Student: The target is a DUF1844 domain-containing protein from Rhodopirellula bahusiensis, possibly just one domain of it, and the binder is a 92-residue minibinder.

Target: MEQIEEMGSKITTAFASGKPNDAHGELHEIGHLIECLPELAKKADLSSEQQDTVSEATEALMNAFGELDNTLHGGEEVDVDIVFEKISTQLKTLQPML

Starting design: PSVVAAIFLALAIIFIKLAKSKLSIEEKTRIAEGVLISVLEFLKAIGEDSPETIDEITKAYKVMYRDNIVDGKKNKKKRKKNREQFRKRLRN

Computed backbone of the complex, before any changes:
């Protein structure tokens, strides 16, 4: 979780400062790490309820980071502040479990 | 793990269960607001009700309410398509 939080902060800073292309590699790397979270939750013997929460948070994070990546690939622009609130909320939800 | 982190987890679990329930939007909203009030009263009772903590909890509530109650089924297809496109790009 610590590495994912650091990478999320770098991505957020790059988009907020108007330099989103600086974070493109970080976006793809964080996407791979996030997809590992449900399996990590299972290996950590989290309860079924906690694993469901991790799975839902993972899907929300994939959507949020995907929205950011879309803007780098000719997709629709997004309200960066709303996307950042989504990311922050999900990472804070995951922190105590992982 | 802080009290705030535990509250975030509890809220996430509650909102997931509400989203899957067969209750009306009005009933889900009423329950969600009741839960928020209870959380804020709990924070006050244990002395963890700083303005920063209240702001964090309120923001998390708003995100979870929007994502699980308001945006519901209509936006689910859009979110799934978005995730699939991102996953495709990750493979390249």
């Amino acid at each position: 979780m610590e590495q994912i939080e650091e990478m999320g902060s770098k991505i957020t800073t790059a988009f907020a400062s108007g330099k989103p292309n600086d974070a493109h590699g970080e976006l793809h790397e964080i996407g791979h790490l996030i997809e590992c979270l449900p399996e990590l939750a299972k290996k950590a013997d989290l309860s079924s309820e906690q694993q469901d929460t991790v799975s839902e948070a993972t899907e929300a994070l994939m959507n949020a980071f995907g929205e950011l990546d879309n803007t780098l690939h000719g997709g629709e622009e997004v309200d960066v502040d709303i996307v950042f609130e989504k990311i922050s909320t999900q990472l804070k939800t995951l922190q105590p479990m992982l | 793990p802080s009290v705030v982190a535990a509250i975030f987890l509890a809220l996430a679990i509650i909102f997931i269960k509400l989203a899957k329930s067969k209750l009306s939007i009005e009933e889900k909203t009423r329950i969600a607001e009741g839960v928020l009030i209870s959380v804020l009263e709990f924070l006050k009772a244990i002395g963890e009700d700083s303005p920063e903590t209240i702001d964090e909890i309120t923001k998390a509530y708003k995100v979870m309410y929007r994502d699980n109650i308001v945006d519901g089924k209509k936006n689910k297809k859009k979110r799934k398509k978005n995730r699939e496109q991102f996953r495709k790009r990750l493979r390249n």

How does this design sit on the target?

Tutor: The prediction cannot place it reliably. Every structure and binding effect we discuss is computed, not measured. Each variant makes substitutions in the best binder so far, the incumbent, and is compared with it.

Student: What does phenylalanine 8 to leucine do, in the binder's first helix?

Tutor: It ranks worse. Neither version has a dependable pose, so contacts cannot tell us why.

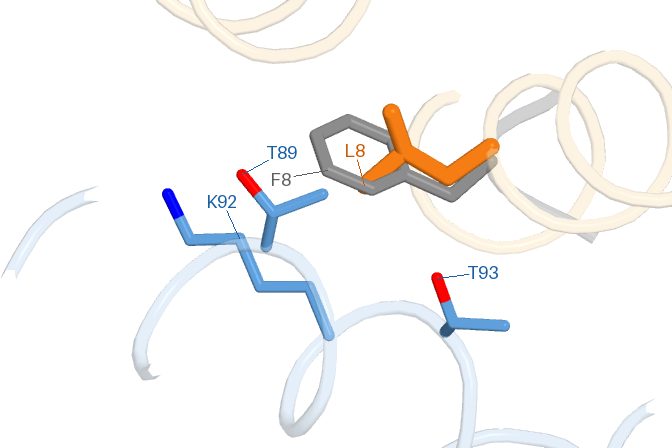
Phenylalanine 8 to leucine near target Thr89, Lys92 and Thr93, with the old side chain gray, the new one orange and target residues blue. These views use one predicted model apiece and draw its polar contacts as dashes; only those that persist from model to model count as bonds in the text.

Student: And isoleucine 13 to asparagine and lysine 20 to alanine in helix 1, with phenylalanine 86 to methionine in helix 4?

Tutor: Predicted binding is weaker. The placement stays uncertain, and the substitutions cannot be judged separately.

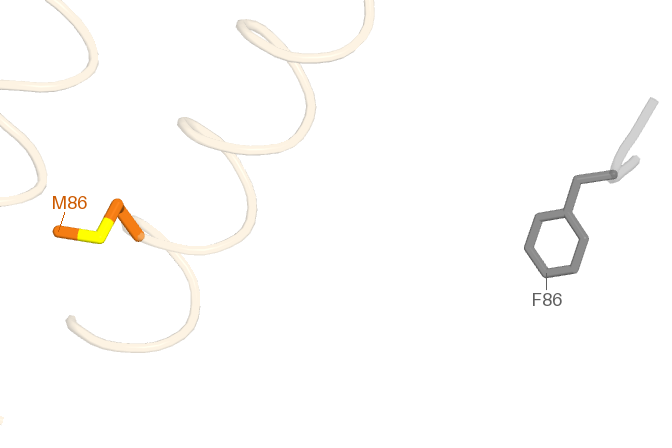
Phenylalanine 86 to methionine, with the old binder laid onto the new pose and no target residue close enough to draw.

Student: What about lysine 17 to glutamate in helix 1, with alanine 60 to serine in helix 3?

Tutor: The ranking hardly moves and no clear pose emerges, so the starting design stays.

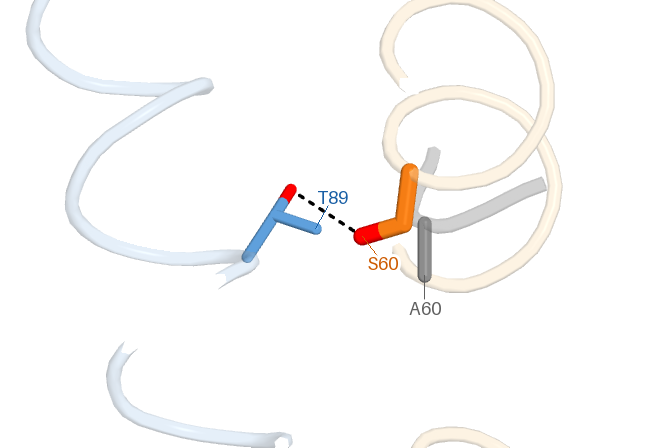
Alanine 60 to serine near target Thr89.

Student: Suppose we change alanine 5 to tyrosine, early in helix 1.

Tutor: That is predicted to improve binding, and it becomes the incumbent. The binder now has a defined pose, with Tyr5 against target Lys92, Gln95 and Pro96. A broad ring can cover proline and the hydrocarbon parts of long polar side chains, which probably anchors the helix.

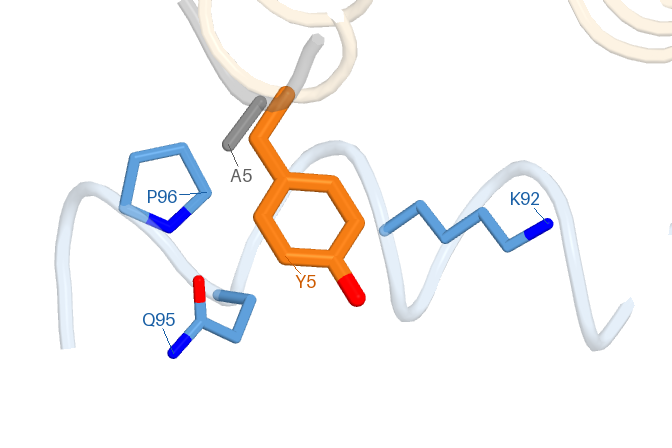
Alanine 5 to tyrosine beside target Lys92, Gln95 and Pro96.

Student: Binder Glu56, in helix 3, forms a salt bridge with target Lys92. What of glutamate 56 to glycine?

Tutor: Computed binding is about level, so we keep the glutamate. Glycine makes no lasting contact, and binder Ala60 packs against target Thr89 as binder Phe8 leaves it. The bridge seems dispensable here.

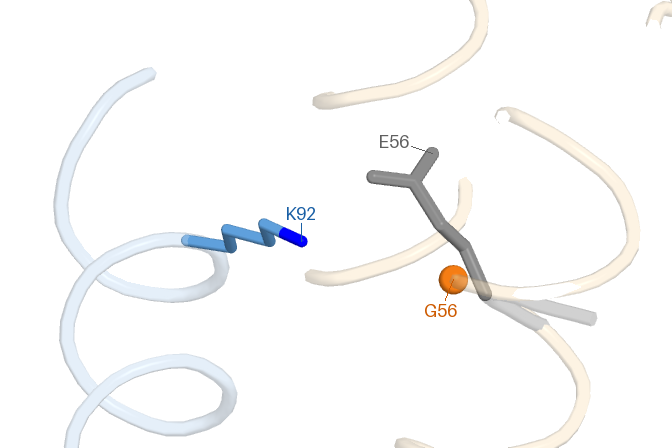
Glutamate 56 to glycine near target Lys92.

Student: Next come lysine 59 to tyrosine, arginine 83 to histidine and leucine 90 to threonine. Lys59, in helix 3, pairs with target Glu85. In helix 4, Arg83 bridges to target Glu59 and lies against Met62 and Asn63, while Leu90 rests on target His28 and Gly31, its backbone hydrogen-bonded to His32.

Tutor: The variant ranks far worse and loses its defined pose. Removing positive charges from an acidic surface while shrinking a hydrophobic side chain could explain that, though no single substitution can be blamed.

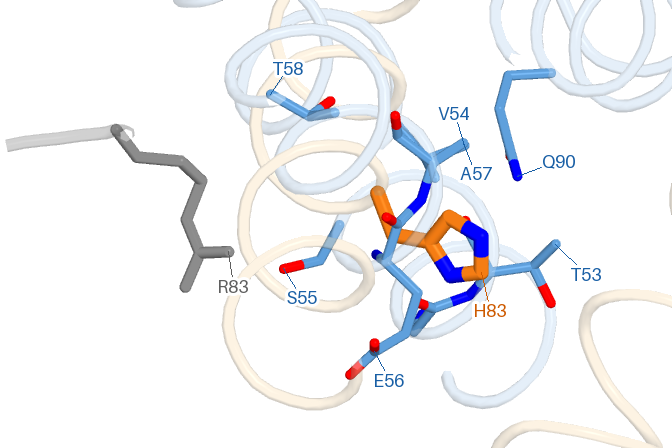
Arginine 83 to histidine, with the variant laid onto the earlier design's pose and target residues including Asp52, Thr53 and Glu56 drawn.

Student: Binder Ala60 only grazes target Thr89. How does alanine 60 to glycine fare?

Tutor: Predicted binding is much stronger, and Gly60 is carried forward. It still just brushes Thr89, while binder Glu56 now packs against target Lys92. The contacts hardly explain so large a gain, though losing the methyl group may let helix 3 settle closer.

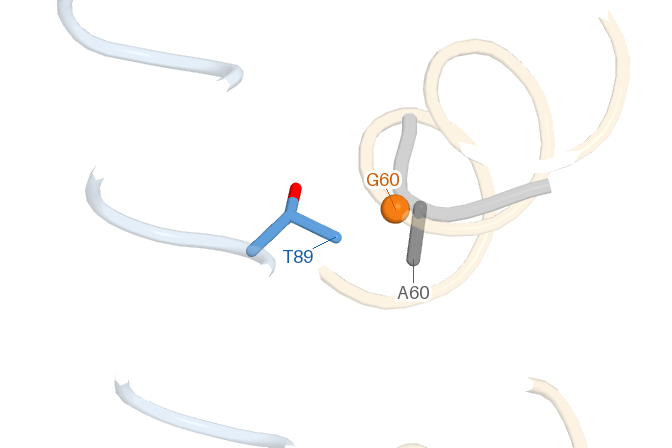
Alanine 60 to glycine near target Thr89.

Student: Consider glutamate 56 to glutamine, lysine 59 to alanine and arginine 83 to serine. Glu56 and Arg83 hold their bridges to target Lys92 and Glu59, while Lys59 only skims target Glu85 and Thr89.

Tutor: Computed binding drops sharply. Gln56 and Ala59 scarcely reach the target. Ser83 touches target Met62 and hydrogen-bonds to the backbone of Asn63, but the bridges are gone, and their combined loss is a plausible cause.

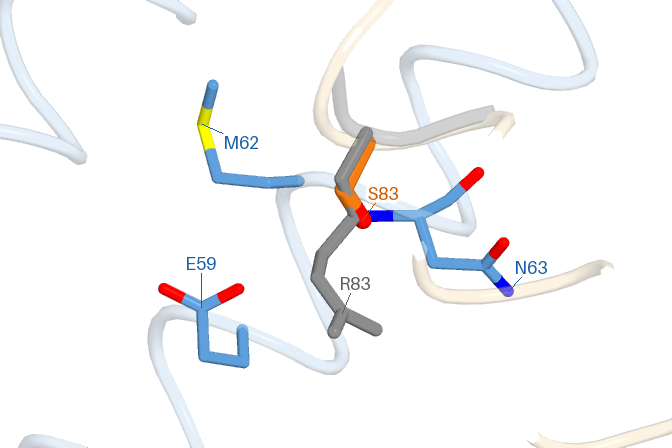
Arginine 83 to serine beside target Glu59, Met62 and Asn63.

Student: What about arginine 83 to tyrosine with leucine 90 to tyrosine, at the contacts with target Glu59 and with His28 and Gly31?

Tutor: That is a far poorer predicted binder, with no reliable placement. Tyrosine cannot replace arginine's charge, and a rigid ring may fit badly at position 90. Either could be responsible.

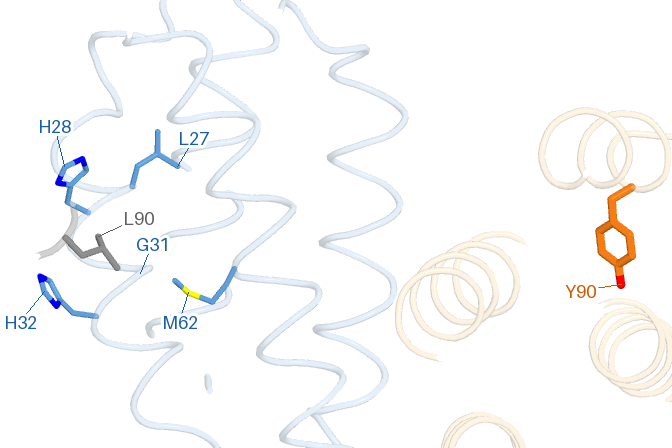
Leucine 90 to tyrosine, with the variant laid onto the earlier design's pose near target Leu27, His28, Gly31, His32 and Met62.

Student: And lysine 59 to arginine with leucine 90 to methionine? Lys59 is still marginal near target Glu85, and Leu90 still lies on His28 and Gly31.

Tutor: This ranks better, and both enter the incumbent. Arg59 bridges to target Glu85, despite the like charge of Lys92 nearby. Met90 keeps the old contacts and also packs against target His32 and Met62. Binder Phe86 gains target Leu27 and binder Arg89 gains Asp69, although binder Arg87 leaves Glu59 and Met62. Longer reach may help at either substituted position.

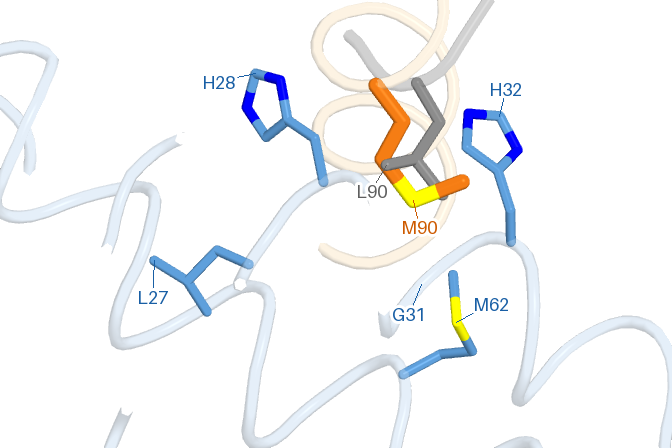
Leucine 90 to methionine among target Leu27, His28, Gly31, His32 and Met62.

Student: Now take tyrosine 5 to alanine with arginine 66 to glutamine. Tyr5 covers target Lys92, Gln95 and Pro96, while Arg66, in helix 3, just brushes target Ile82.

Tutor: Computed binding goes down. Ala5 reaches only Pro96, Gln66 has no stable partner, and binder Arg89 stops packing against target Asp69. Given the ring's earlier benefit, its removal is the likelier cause.

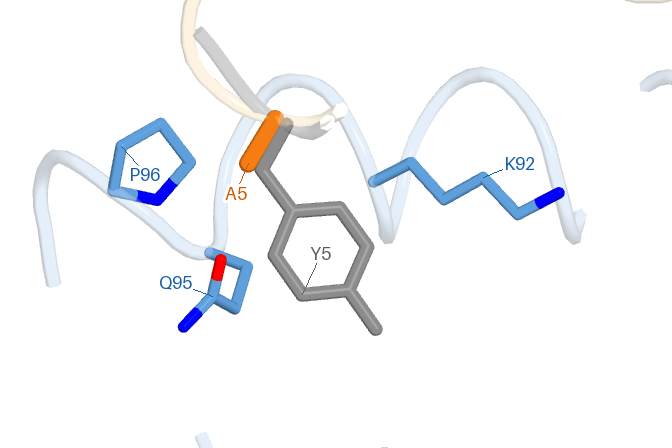
Tyrosine 5 to alanine beside target Lys92, Gln95 and Pro96.

Student: How about leucine 9 to methionine, lysine 20 to arginine and aspartate 67 to arginine? Leu9 sits on target Pro96 and Met97, Lys20 pairs with target Asp52, and Asp67 lightly touches target Lys86.

Tutor: Predicted binding is stronger, so all three are kept. Met9 holds the same partners, Arg20 bridges to target Asp52 and Glu56, and Arg67 packs against target Ala60. Binder Ile13 gains target Thr53 and Arg59 packs against Glu85, though binder Lys78 loses its bridge to Glu76. Swapping a negative charge for a positive one may suit this acidic target, but the credit cannot be divided.

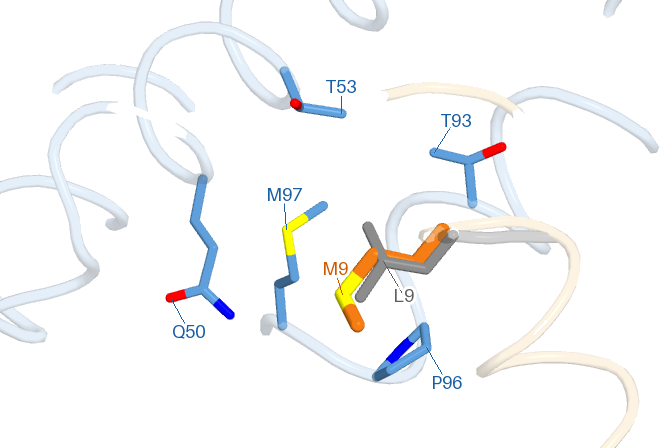
Leucine 9 to methionine near target Gln50, Thr53, Thr93, Pro96 and Met97.

Student: Then there are tyrosine 5 to valine, methionine 9 to arginine and valine 63 to leucine. Tyr5 and Met9 flank target Pro96, and Val63, in helix 3, meets target Glu85, Lys86 and Thr89.

Tutor: They are predicted to impair binding greatly. Val5 and Arg9 keep the same neighbours, but Leu63 loses Thr89, and binder Glu56 stops packing against target Lys92. Valine covers less than a ring, and arginine brings charge to a nonpolar patch, so several things may contribute.

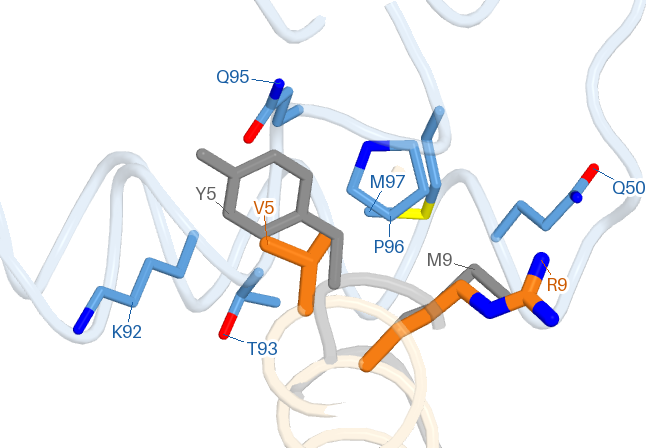
Tyrosine 5 to valine and methionine 9 to arginine near target Lys92, Gln95, Pro96 and Met97.

Student: Binder Ala12, in helix 1, rests on target Thr93. What happens with alanine 12 to valine?

Tutor: It ranks far worse. Val12 touches target Thr53 as well as Thr93, but binder Ile13 loses Thr53. The space seems too tight for a branched side chain, which may displace the helix.

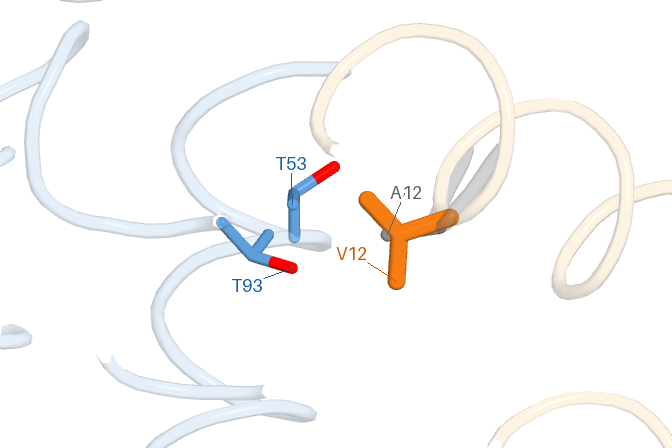
Alanine 12 to valine beside target Thr53 and Thr93.

Student: What of methionine 9 to phenylalanine, valine 63 to isoleucine and arginine 67 to alanine? The old residues touch, respectively, the target's Pro96 and Met97, its Glu85, Lys86 and Thr89, and its Ala60.

Tutor: Computed binding falls steeply. Phe9 leaves Pro96 for target Gln50 and Thr53 while keeping Met97, and binder Ile13 again loses Thr53. Ile63 retains its partners, and Ala67 has none. Crowding by the ring or the missing arginine could be the cause.

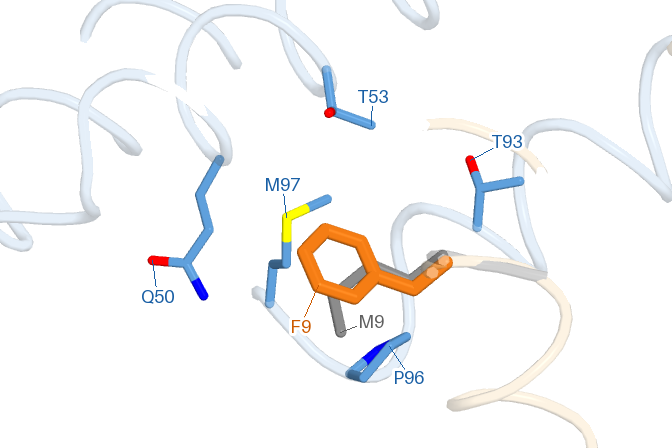
Methionine 9 to phenylalanine among target Gln50, Thr53, Thr93, Pro96 and Met97.

Student: Consider glutamate 56 to serine, arginine 79 to methionine and methionine 90 to glutamine. Glu56 pairs with target Lys92, Arg79 in helix 4 touches target Asn63, and Met90 spans target His28, Gly31, His32 and Met62.

Tutor: Predicted binding is much weaker. Ser56 hydrogen-bonds to Lys92 and Met79 keeps Asn63. Gln90 hydrogen-bonds to the target backbone at Leu27 and Gly31 but loses Met62. The new polar bonds may not repay the lost hydrophobic packing and charges.

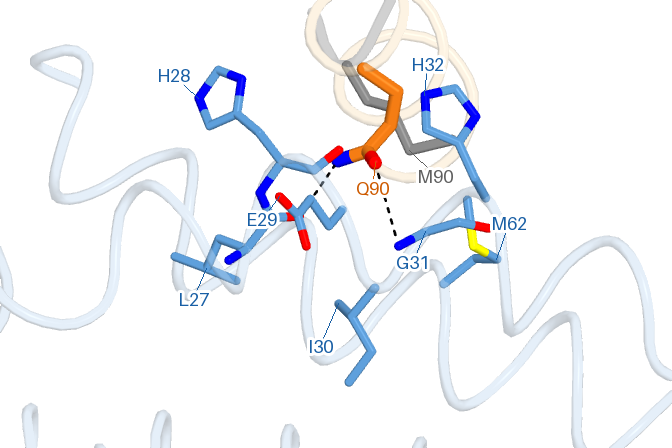
Methionine 90 to glutamine near target Leu27, His28, Gly31, His32 and Met62.

Student: And tyrosine 5 to phenylalanine with phenylalanine 8 to tyrosine? Tyr5 lies on target Lys92, Gln95 and Pro96, and Phe8 on target Thr89 and Lys92.

Tutor: The ranking is essentially unchanged, and the incumbent stays. Both rings keep their partners, suggesting that the hydroxyl matters little at either position.

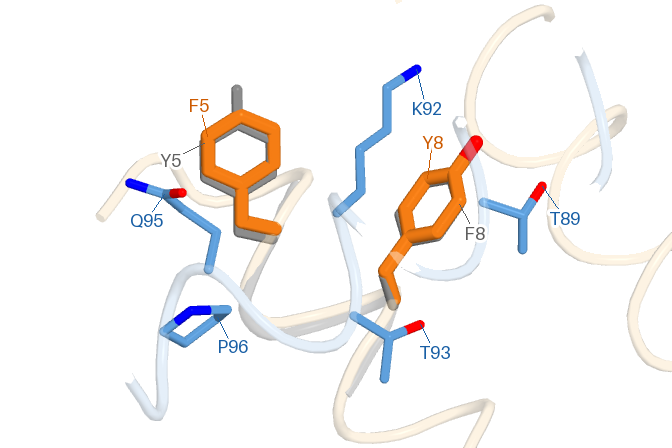
Tyrosine 5 to phenylalanine and phenylalanine 8 to tyrosine beside target Thr89, Lys92, Gln95 and Pro96.

Student: What about valine 63 to phenylalanine, arginine 83 to tyrosine and arginine 87 to glutamate? Val63 meets target Glu85, Lys86 and Thr89, while the arginines bridge to target Glu59 and Glu35, respectively.

Tutor: This is a much poorer predicted binder. Phe63 keeps only Lys86, Tyr83 touches Glu59 and Met62 without a bridge, and Glu87 faces the like charge of Glu35. Lost attraction, new repulsion and poor fit may all contribute.

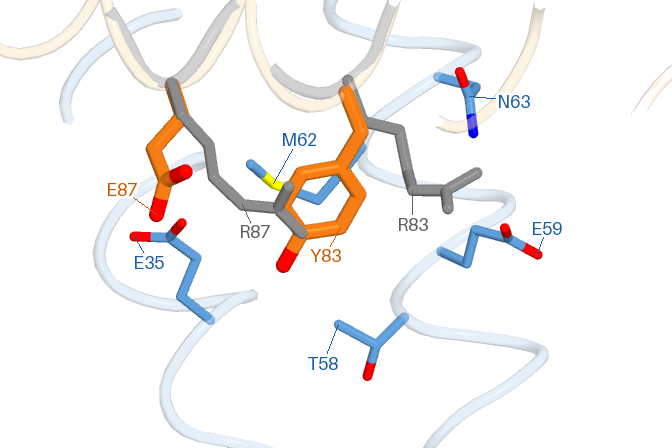
Arginine 83 to tyrosine and arginine 87 to glutamate near target Glu35, Glu59, Met62 and Asn63.

Student: Binder Arg20 pairs with target Asp52 and Glu56. What does arginine 20 to lysine do?

Tutor: Computed binding stays about the same, and arginine remains. Lysine holds only Asp52, so the bridge to Glu56 apparently adds little.

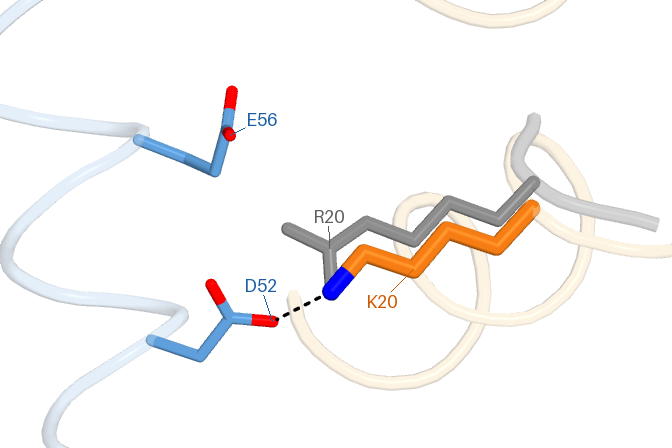
Arginine 20 to lysine near target Asp52 and Glu56.

Student: Which design is best overall?

Tutor: The one carrying Tyr5, Met9, Arg20, Arg59, Gly60, Arg67 and Met90. It ranks far better than the start and has a confidently predicted interface.

Final design: PSVVYAIFMALAIIFIKLARSKLSIEEKTRIAEGVLISVLEFLKAIGEDSPETIDEITRGYKVMYRRNIVDGKKNKKKRKKNREQFRKRMRN

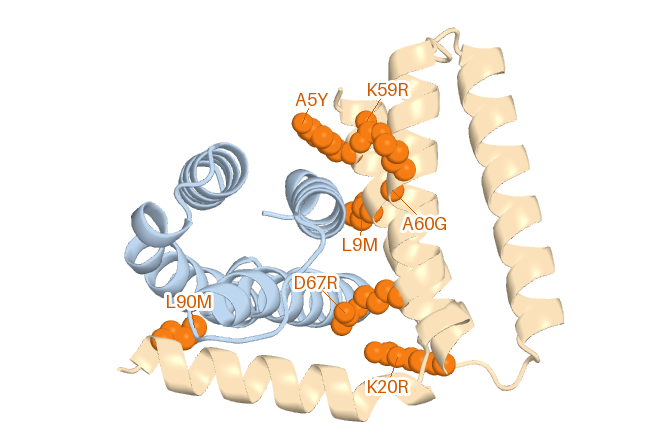
The final complex, with the target pale blue, the binder pale orange and side chains that differ from the start as orange spheres.

Student: So what does this target want from a binder?

Tutor: In binder helix 1, the predictions favor aromatic rings at 5 and 8 around target Lys92, a flexible hydrophobic residue at 9 against Pro96 and Met97, and a small alanine at 12. In helix 3, they favor glycine at 60 and a compact valine at 63, near target Thr89. In helix 4, Phe86 lies across target Leu27, Met62 and Phe65, though it is never varied alone, and methionine suits position 90 beside His28 and His32.

Around that packing, the favored design sets positive side chains against the target's acids: binder Lys17 with Glu49, arginine or lysine at 20 with Asp52, Arg59 with Glu85, Arg83 with Glu59, Arg87 with Glu35 and Arg89 with Asp69.

The predictions argue against added bulk at 12 and losing the ring at 5. With less certainty, since these substitutions come in groups, they also disfavor replacing Arg83, enlarging Val63, placing an acid at 87, putting a charge or ring at 9, or using a polar residue at 90.